# Mutating a minibinder against ribosomal protein uL24

The target is the bacterial large ribosomal subunit protein uL24: MAKTHVKKGDMVYILNGKDGGKKGKVLSVIPSDGKVLVEGVNIVSKHVKPNPAKGLNEGGIIHQEAPIYVGKVMLICKHCGKPTKVGKKLMDDGSKARVCKKCDSVIDIIGEGKE

The starting binder is a helical protein of 90 residues: PSEAETRDAAETMIDIADHQIDMIMDVIENEPNLYKEYREIARDLIALLNRYIAMVEAGKAAGGDFDFHIRTLKRQKAMVIRLLRILLAK

The predicted pose of the binder on its target:
């Protein structure tokens, strides 16, 4: 399966398709399918019945994000604001970081096996 | 848009295309079950590259220095066309 280059909470730019040019936050990554859910992207309509136990008191039509392939997204660096490829750097304390290849800023620490 | 804005947009598109070419190549090498899904991604990238080539060609016609951008975007488009042919062969 394709490696996912983004993680929950990343801002991403949508590269193509009907939502091309949009930006959004990654809501979830689905590595088994090679897909991501991005806030405000690939919105579909779903009919739900009333279910007060789940907080759906009235039911009706809801709009929610559907997954898109990871090949459609590119990380937006929070420091320079541009879509960027992600580099990796070994930090002095032995942890690994994702870095922006455009501005060299640290994006975050890769906690392999951590959350 | 200004010449600087056009240059910034073109350079951003070059980075986007380079990234997406890498993703398509990874699928070709490692994920043959995703060929069908990535055909549409490749076609859309070709269309996007065509739009940006037109933009930078207009900028050059208006006097801007865009020869590097035109050459690079056209090379990327040719690459994606070859990758799409590989994706279609499966």
């Amino acid at each position: 399966m394709a490696k996912t280059h983004v993680k929950k909470g990343d801002m991403v730019y949508i590269l193509n398709g009907k939502d091309g040019g949009k930006k959004g936050k990654v809501l979830s990554v689905i590595p088994s399918d090679g897909k991501v859910l991005v806030e405000g992207v690939n919105i579909v309509s779903k009919h739900v019945k009333p279910n007060p136990a789940k907080g759906l008191n009235e039911g009706g039509i809801i709009h929610q994000e559907a997954p898109i392939y990871v090949g459609k997204v590119m990380l937006i660096c929070k420091h320079c604001g541009k879509p960027t490829k992600v580099g990796k750097k070994l930090m002095d304390d032995g942890s690994k970081a994702r870095v922006c290849k455009k501005c060299d800023s640290v994006i975050d620490i890769i906690g392999e096996g951590k959350e | 848009p200004s010449e600087a804005e056009t240059r910034d947009a073109a350079e951003t598109m070059i980075d986007i295309a380079d990234h997406q070419i890498d993703m398509i190549m990874d699928v070709i090498e490692n994920e043959p079950n995703l060929y069908k899904e990535y055909r549409e991604i490749a076609r859309d990238l070709i269309a996007l590259l065509n739009r940006y080539i037109a933009m930078v060609e207009a900028g050059k016609a208006a006097g801007g220095d865009f020869d590097f951008h035109i050459r690079t975007l056209k090379r990327q488009k040719a690459m994606v066309i070859r990758l799409l042919r590989i994706l279609l062969a499966k």

The site on the target combines a hydrophobic patch (Y13, L15, M74 and P83) with loop lysines K82, K85 and K102. It also takes in H5, the loop at N16 and G17, and the stretch from Y69 to V73.

Binder helix 1 meets the lysines with D8, D15, D18 and D22, and rests I16, H19, Q20 and M23 against the target. Helix 2 adds E37, Y38, I41 and D44. All structures and outcomes here are computed predictions, not measurements. Each mutant is built on the running best and compared with it.

## 1. D26P + Y38T

D26P + Y38T comes out behind the starting design in the prediction. Binder Y38 lies against target Y69 and G71 and hydrogen bonds to the G71 backbone, while binder D26 only grazes target A2 and K3. The mutant cannot be placed reliably. Threonine is probably too short to replace the tyrosine, and proline may distort helix 1, but their effects cannot be separated.

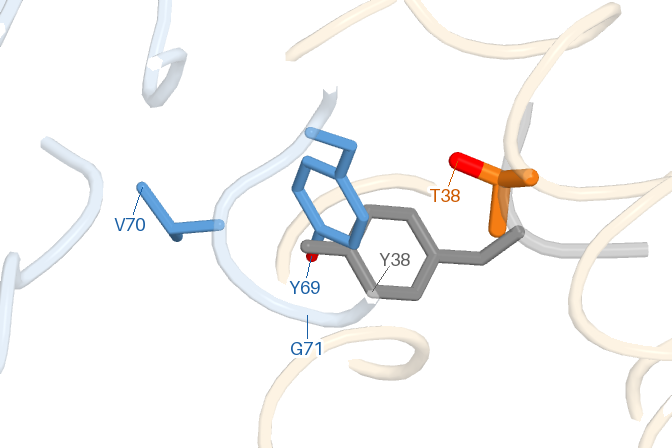
Y38T near target Y69, V70 and G71, with the old side chain gray, the new one orange and target residues blue. Throughout, dashed lines are the polar contacts of just the one model drawn; the text goes by what most predictions agree on, which may be fewer bonds.

## 2. I16M + L88M

I16M + L88M is predicted to stabilize the complex. Binder I16 touches target L15 and M74, and methionine keeps both while extending to Y13 and P83. Position 88, on binder helix 3, has no consistent target contact before or after. Fuller coverage of the hydrophobic patch is the likelier explanation, though neither mutation is tested alone. Both enter the running best.

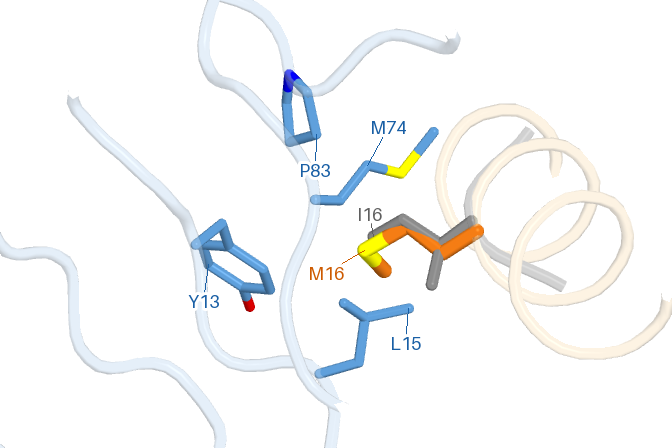
I16M with target Y13, L15, M74 and P83.

## 3. E37N + D44N

The predicted effect of E37N + D44N is strongly negative. On binder helix 2, E37 leans on target Y69 and D44 on target N16. The mutations remove negative charge and shorten residue 37, and no dependable binding mode emerges. Reduced attraction to a lysine-rich site is a plausible cause, with either position potentially responsible.

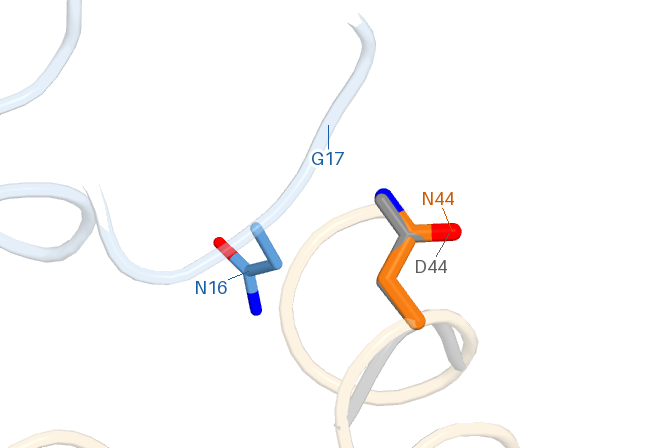
D44N laid onto the earlier design's pose, beside target N16 and G17.

## 4. L45Q

L45Q comes out far ahead in the prediction. Leucine at this helix 2 position only brushes target N16, whereas glutamine forms a hydrogen bond to it. An amide can both donate and accept hydrogen bonds, which probably makes it a better partner for asparagine than a hydrocarbon is. Q45 is carried forward.

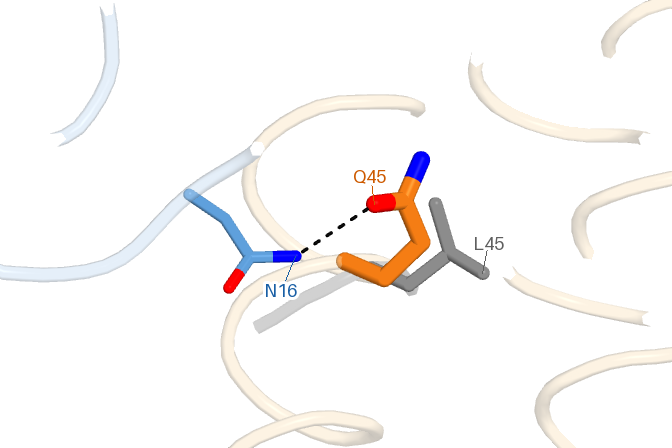
L45Q beside target N16.

## 5. D8L + Q20F

D8L + Q20F is predicted to destabilize the complex greatly. Binder D8 forms a salt bridge with target K82. Binder Q20 touches target L15 and hydrogen bonds to N16 and the G71 backbone. The mutant's placement is uncertain, but neither new side chain can supply those polar interactions, and phenylalanine may also crowd the interface.

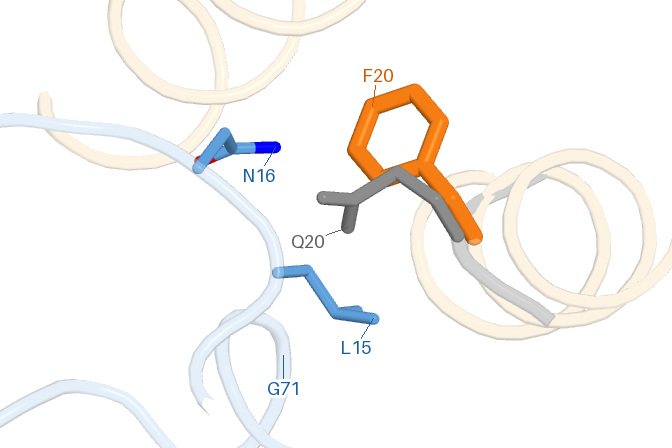
Q20F overlaid on the earlier design's pose, with target L15, N16 and G71.

## 6. D15Y + H19D

With D15Y + H19D, the design falls far behind in the prediction. Binder D15 pairs with target K102, while binder H19 sits against target H5 and M74, hydrogen bonding to H5 and the V73 backbone. No convincing complex is found for the mutant. Losing the charge at 15, the ring at 19, or both could account for this.

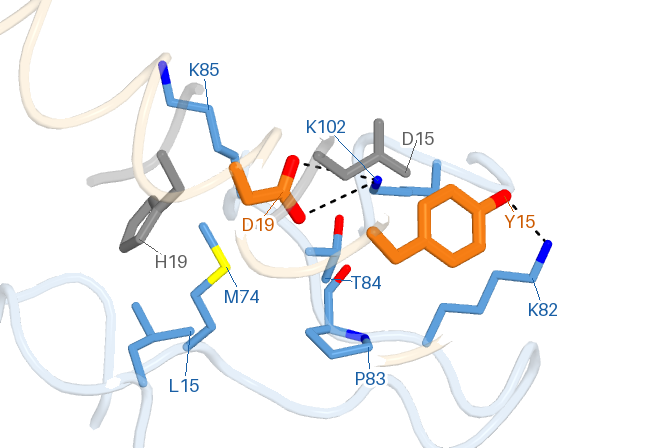
H19D + D15Y among target residues including M74, K85 and K102.

## 7. Q45T

Q45T has a large negative predicted effect. Binder Q45 hydrogen bonds to target N16, and with threonine the docking becomes unclear. Threonine is also polar, but its hydroxyl sits close to the backbone and may not span the gap. Its branched shape also suits a helix less well.

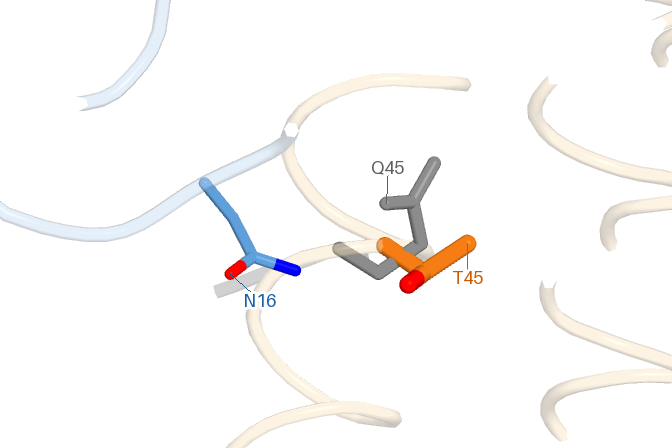
Q45T next to target N16.

## 8. M23E

M23E is predicted to be strongly destabilizing. Binder M23, on helix 1, rests on target G71, where the absence of a side chain allows a close approach. The mutant has no trustworthy bound structure. Glutamate may be unfavorable here because covering a charge without a partner is costly.

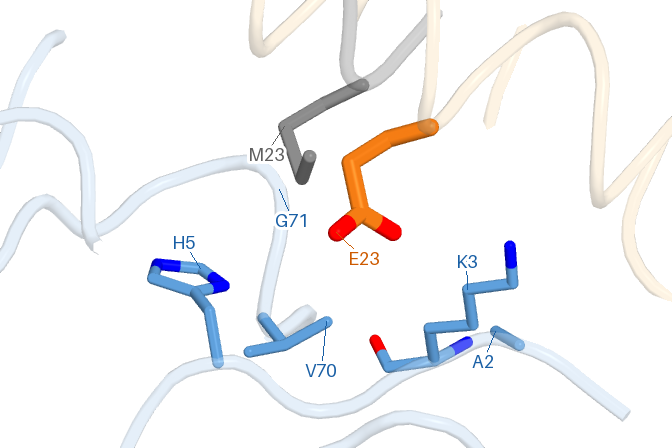
M23E with target A2, K3, H5, V70 and G71.

## 9. M23A

M23A finishes far behind the running best in the prediction, with its position on the target unresolved. Alanine is uncharged and favors helices, so unwanted charge cannot be the whole story at this position. Its methyl group is probably too small to cover target G71 as methionine does.

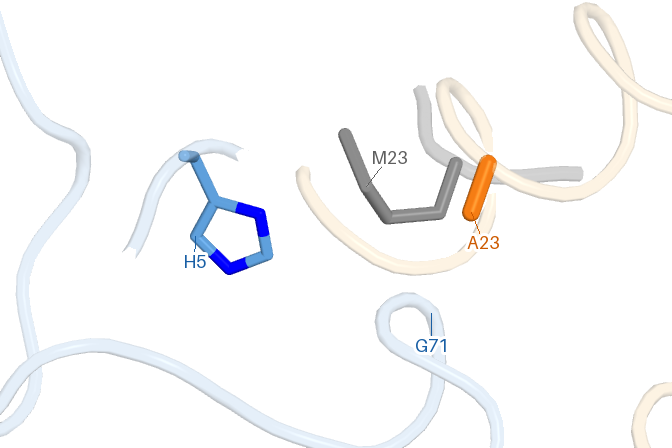
M23A near target H5 and G71.

## 10. M16R

For M16R, the predicted effect is sharply negative. Binder M16 spreads across target Y13, L15, M74 and P83, whereas the arginine mutant finds no clear fit. Arginine is also long and flexible, but its charged tip is likely a poor match for this largely nonpolar surface.

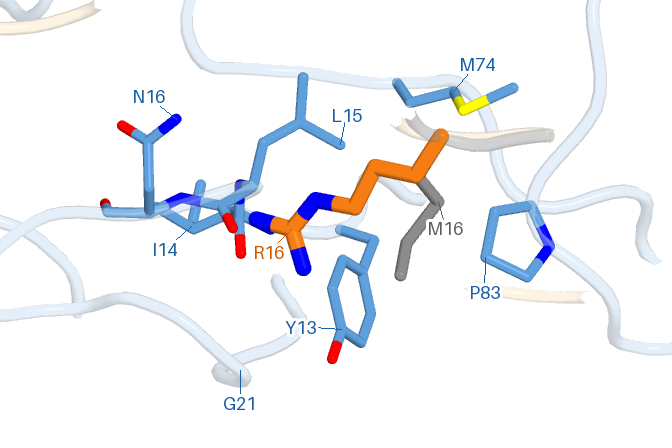
M16R laid onto the earlier design's pose, with target residues including Y13, L15, M74 and P83.

## 11. M23Q

M23Q is predicted to destabilize the complex severely. Glutamine is neutral and about as long as methionine, yet the packing against target G71 gives way to an uncertain arrangement. Together with glutamate and alanine, this suggests that binder position 23 needs both reach and nonpolar character.

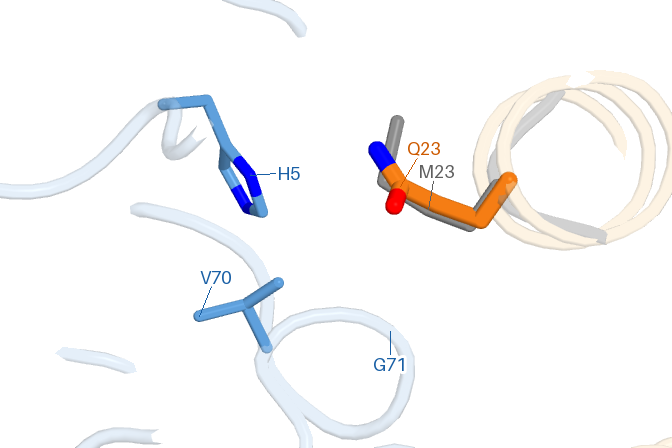
M23Q with target H5, V70 and G71.

## 12. V80T

V80T comes out ahead in the prediction and joins the running best. Neither valine nor threonine at this helix 3 position makes a lasting contact with the target. Elsewhere, binder D44 gains packing against target G17, while binder E31 loses its packing and backbone hydrogen bond with target M1. These shifts do not clearly explain the gain.

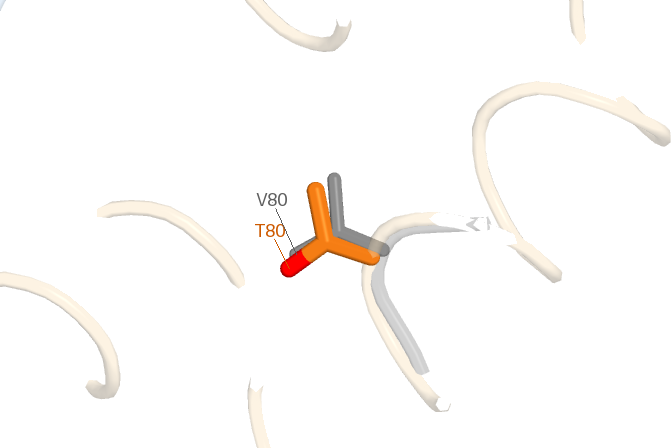
V80T, with no target residue close enough to be drawn.

## 13. H19I

The prediction puts H19I far behind. In the running best, binder H19 contacts target H5, M74 and K85 and hydrogen bonds to the V73 backbone. The mutant cannot be docked with confidence. Isoleucine offers nonpolar bulk but no flat ring or side-chain hydrogen bond, so one or both of those features probably matter.

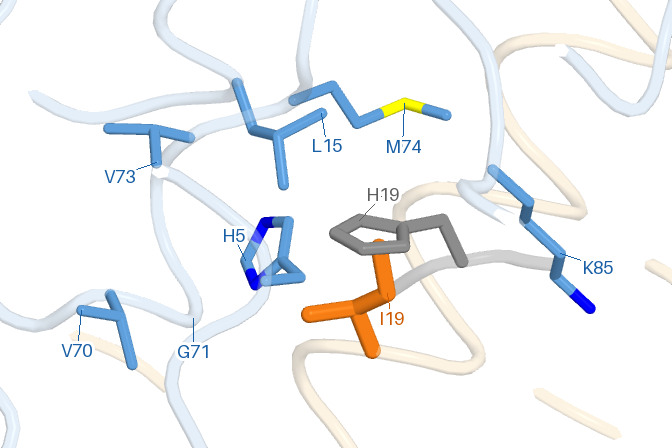
H19I among target residues including H5, V73, M74 and K85.

## 14. M16Y

M16Y carries a strongly negative predicted effect. Methionine's fit against target Y13, L15, M74 and P83 has no reliable counterpart in the mutant. Tyrosine may be too broad and rigid for the space. Taken with isoleucine and arginine, it points to a preference for a slender, flexible, nonpolar side chain.

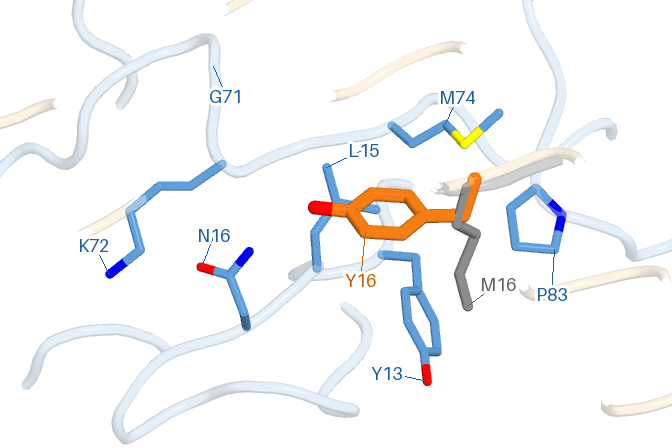
M16Y overlaid on the earlier design's pose, with target residues including Y13, L15, M74 and P83.

## 15. Q45Y

Q45Y is predicted to destabilize the complex by a wide margin, leaving the binding geometry in doubt. Tyrosine can form hydrogen bonds, but its ring probably holds the hydroxyl out of position for target N16. Of the four residues tried at binder position 45, only glutamine appears to combine suitable length and polarity.

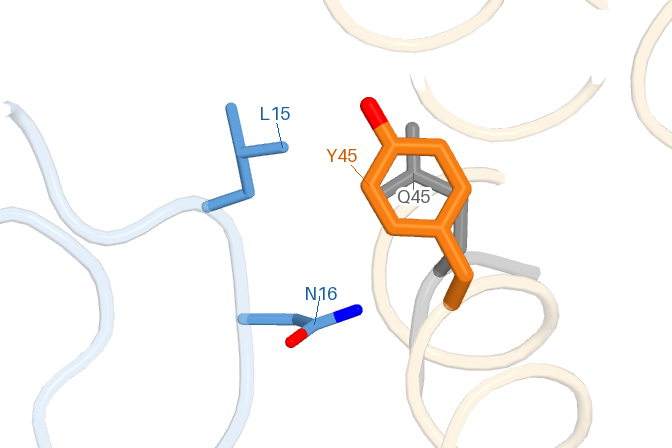
Q45Y beside target L15 and N16.

## 16. D8L + D22H

D8L + D22H ends up far behind in the prediction. Binder D8 and D22 form salt bridges with target K82 and K85, respectively. Neither replacement is negatively charged, and the mutant has no well-defined placement. Lost charge pairing is the likely cause, but D8L again comes with a second mutation, so its own cost is unknown.

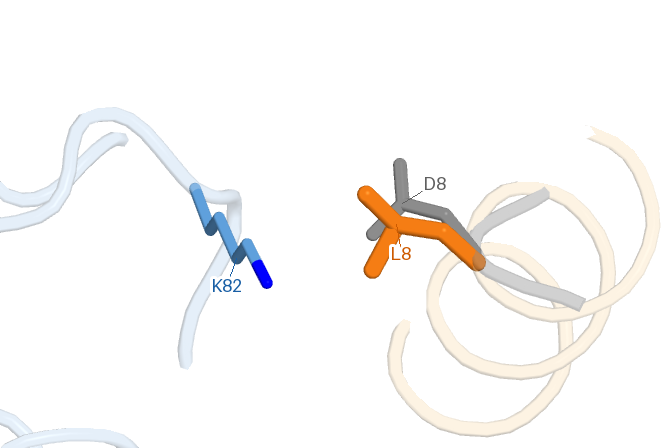
D8L laid onto the earlier design's pose, near target K82.

## 17. D15P

The predicted effect of D15P is large and negative, and no credible bound arrangement results. Proline cannot keep the salt bridge from binder D15 to target K102. It also lacks the backbone NH that helps hold a helix together, so the penalty may reflect distortion of helix 1 as well as lost charge.

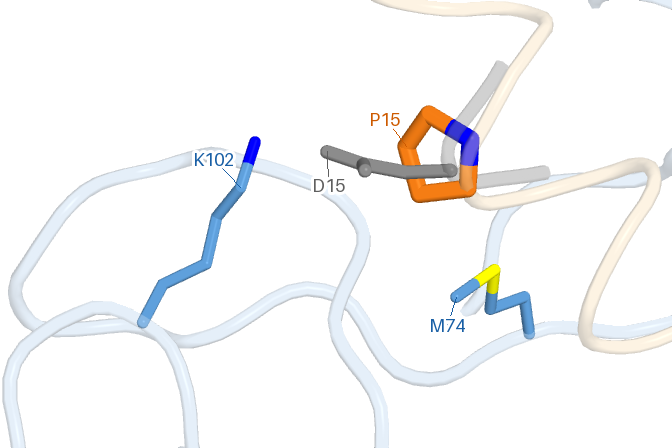
D15P with target M74 and K102.

## 18. D44N

D44N alone comes out behind in the prediction. Binder D44 lies against target N16 and G17, while asparagine retains only the N16 contact. The two side chains are nearly the same shape, which suggests that the carboxylate itself helps, perhaps through attraction to a positively charged target. D44 stays.

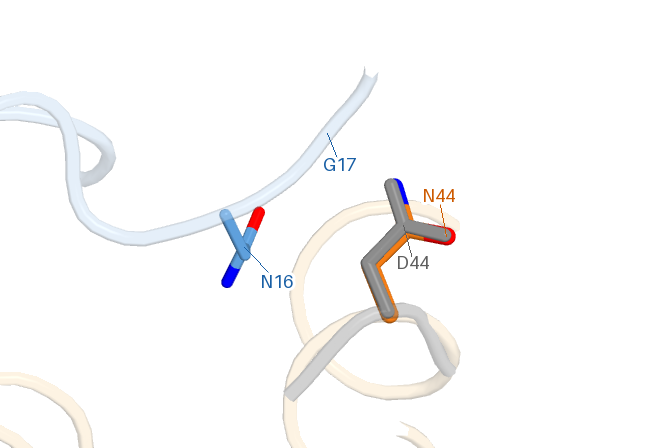
D44N beside target N16 and G17.

## The final design

The best design is mutant 12, which carries I16M + L45Q + V80T + L88M and comes out far ahead of the start in the prediction.

Its sequence is: PSEAETRDAAETMIDMADHQIDMIMDVIENEPNLYKEYREIARDQIALLNRYIAMVEAGKAAGGDFDFHIRTLKRQKAMTIRLLRILMAK

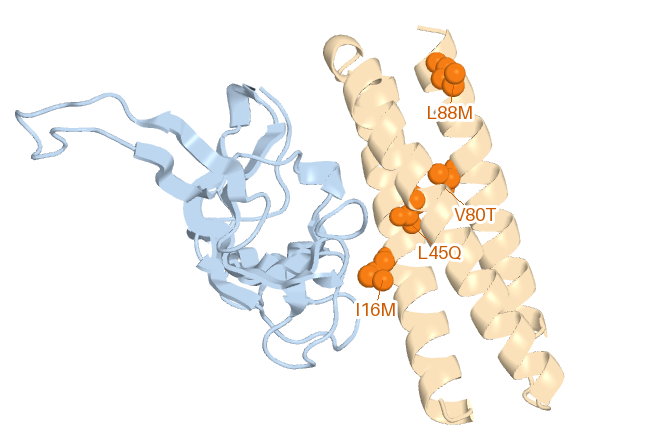
The final complex, with the target pale blue, the binder pale orange and side chains that differ from the start as orange spheres.

## What this target wants from a binder

On binder helix 1, the predictions favor long, flexible, nonpolar side chains at two positions: M16 over target Y13, L15, M74 and P83, and M23 against target G71. Between them, binder H19 and Q20 combine packing with hydrogen bonds to the target backbone. Acidic residues face the target's lysines, with D8 meeting K82, D15 meeting K102, and D18 and D22 meeting K85, although the value of each salt bridge is not isolated.

On helix 2, they favor glutamine at 45 for its hydrogen bond to target N16, and aspartate at 44 beside the same loop. Binder E37 and Y38 cover target Y69 and appear worth keeping, though the evidence comes from double mutants. Away from the interface, T80 is favored for no evident reason.

The predictions argue against charge or an aromatic ring at 16, small or polar residues at 23, isoleucine at 19, and side chains at 45 that lack glutamine's reach or amide. Mutants that put proline in helix 1 or remove interface acids also consistently come out behind.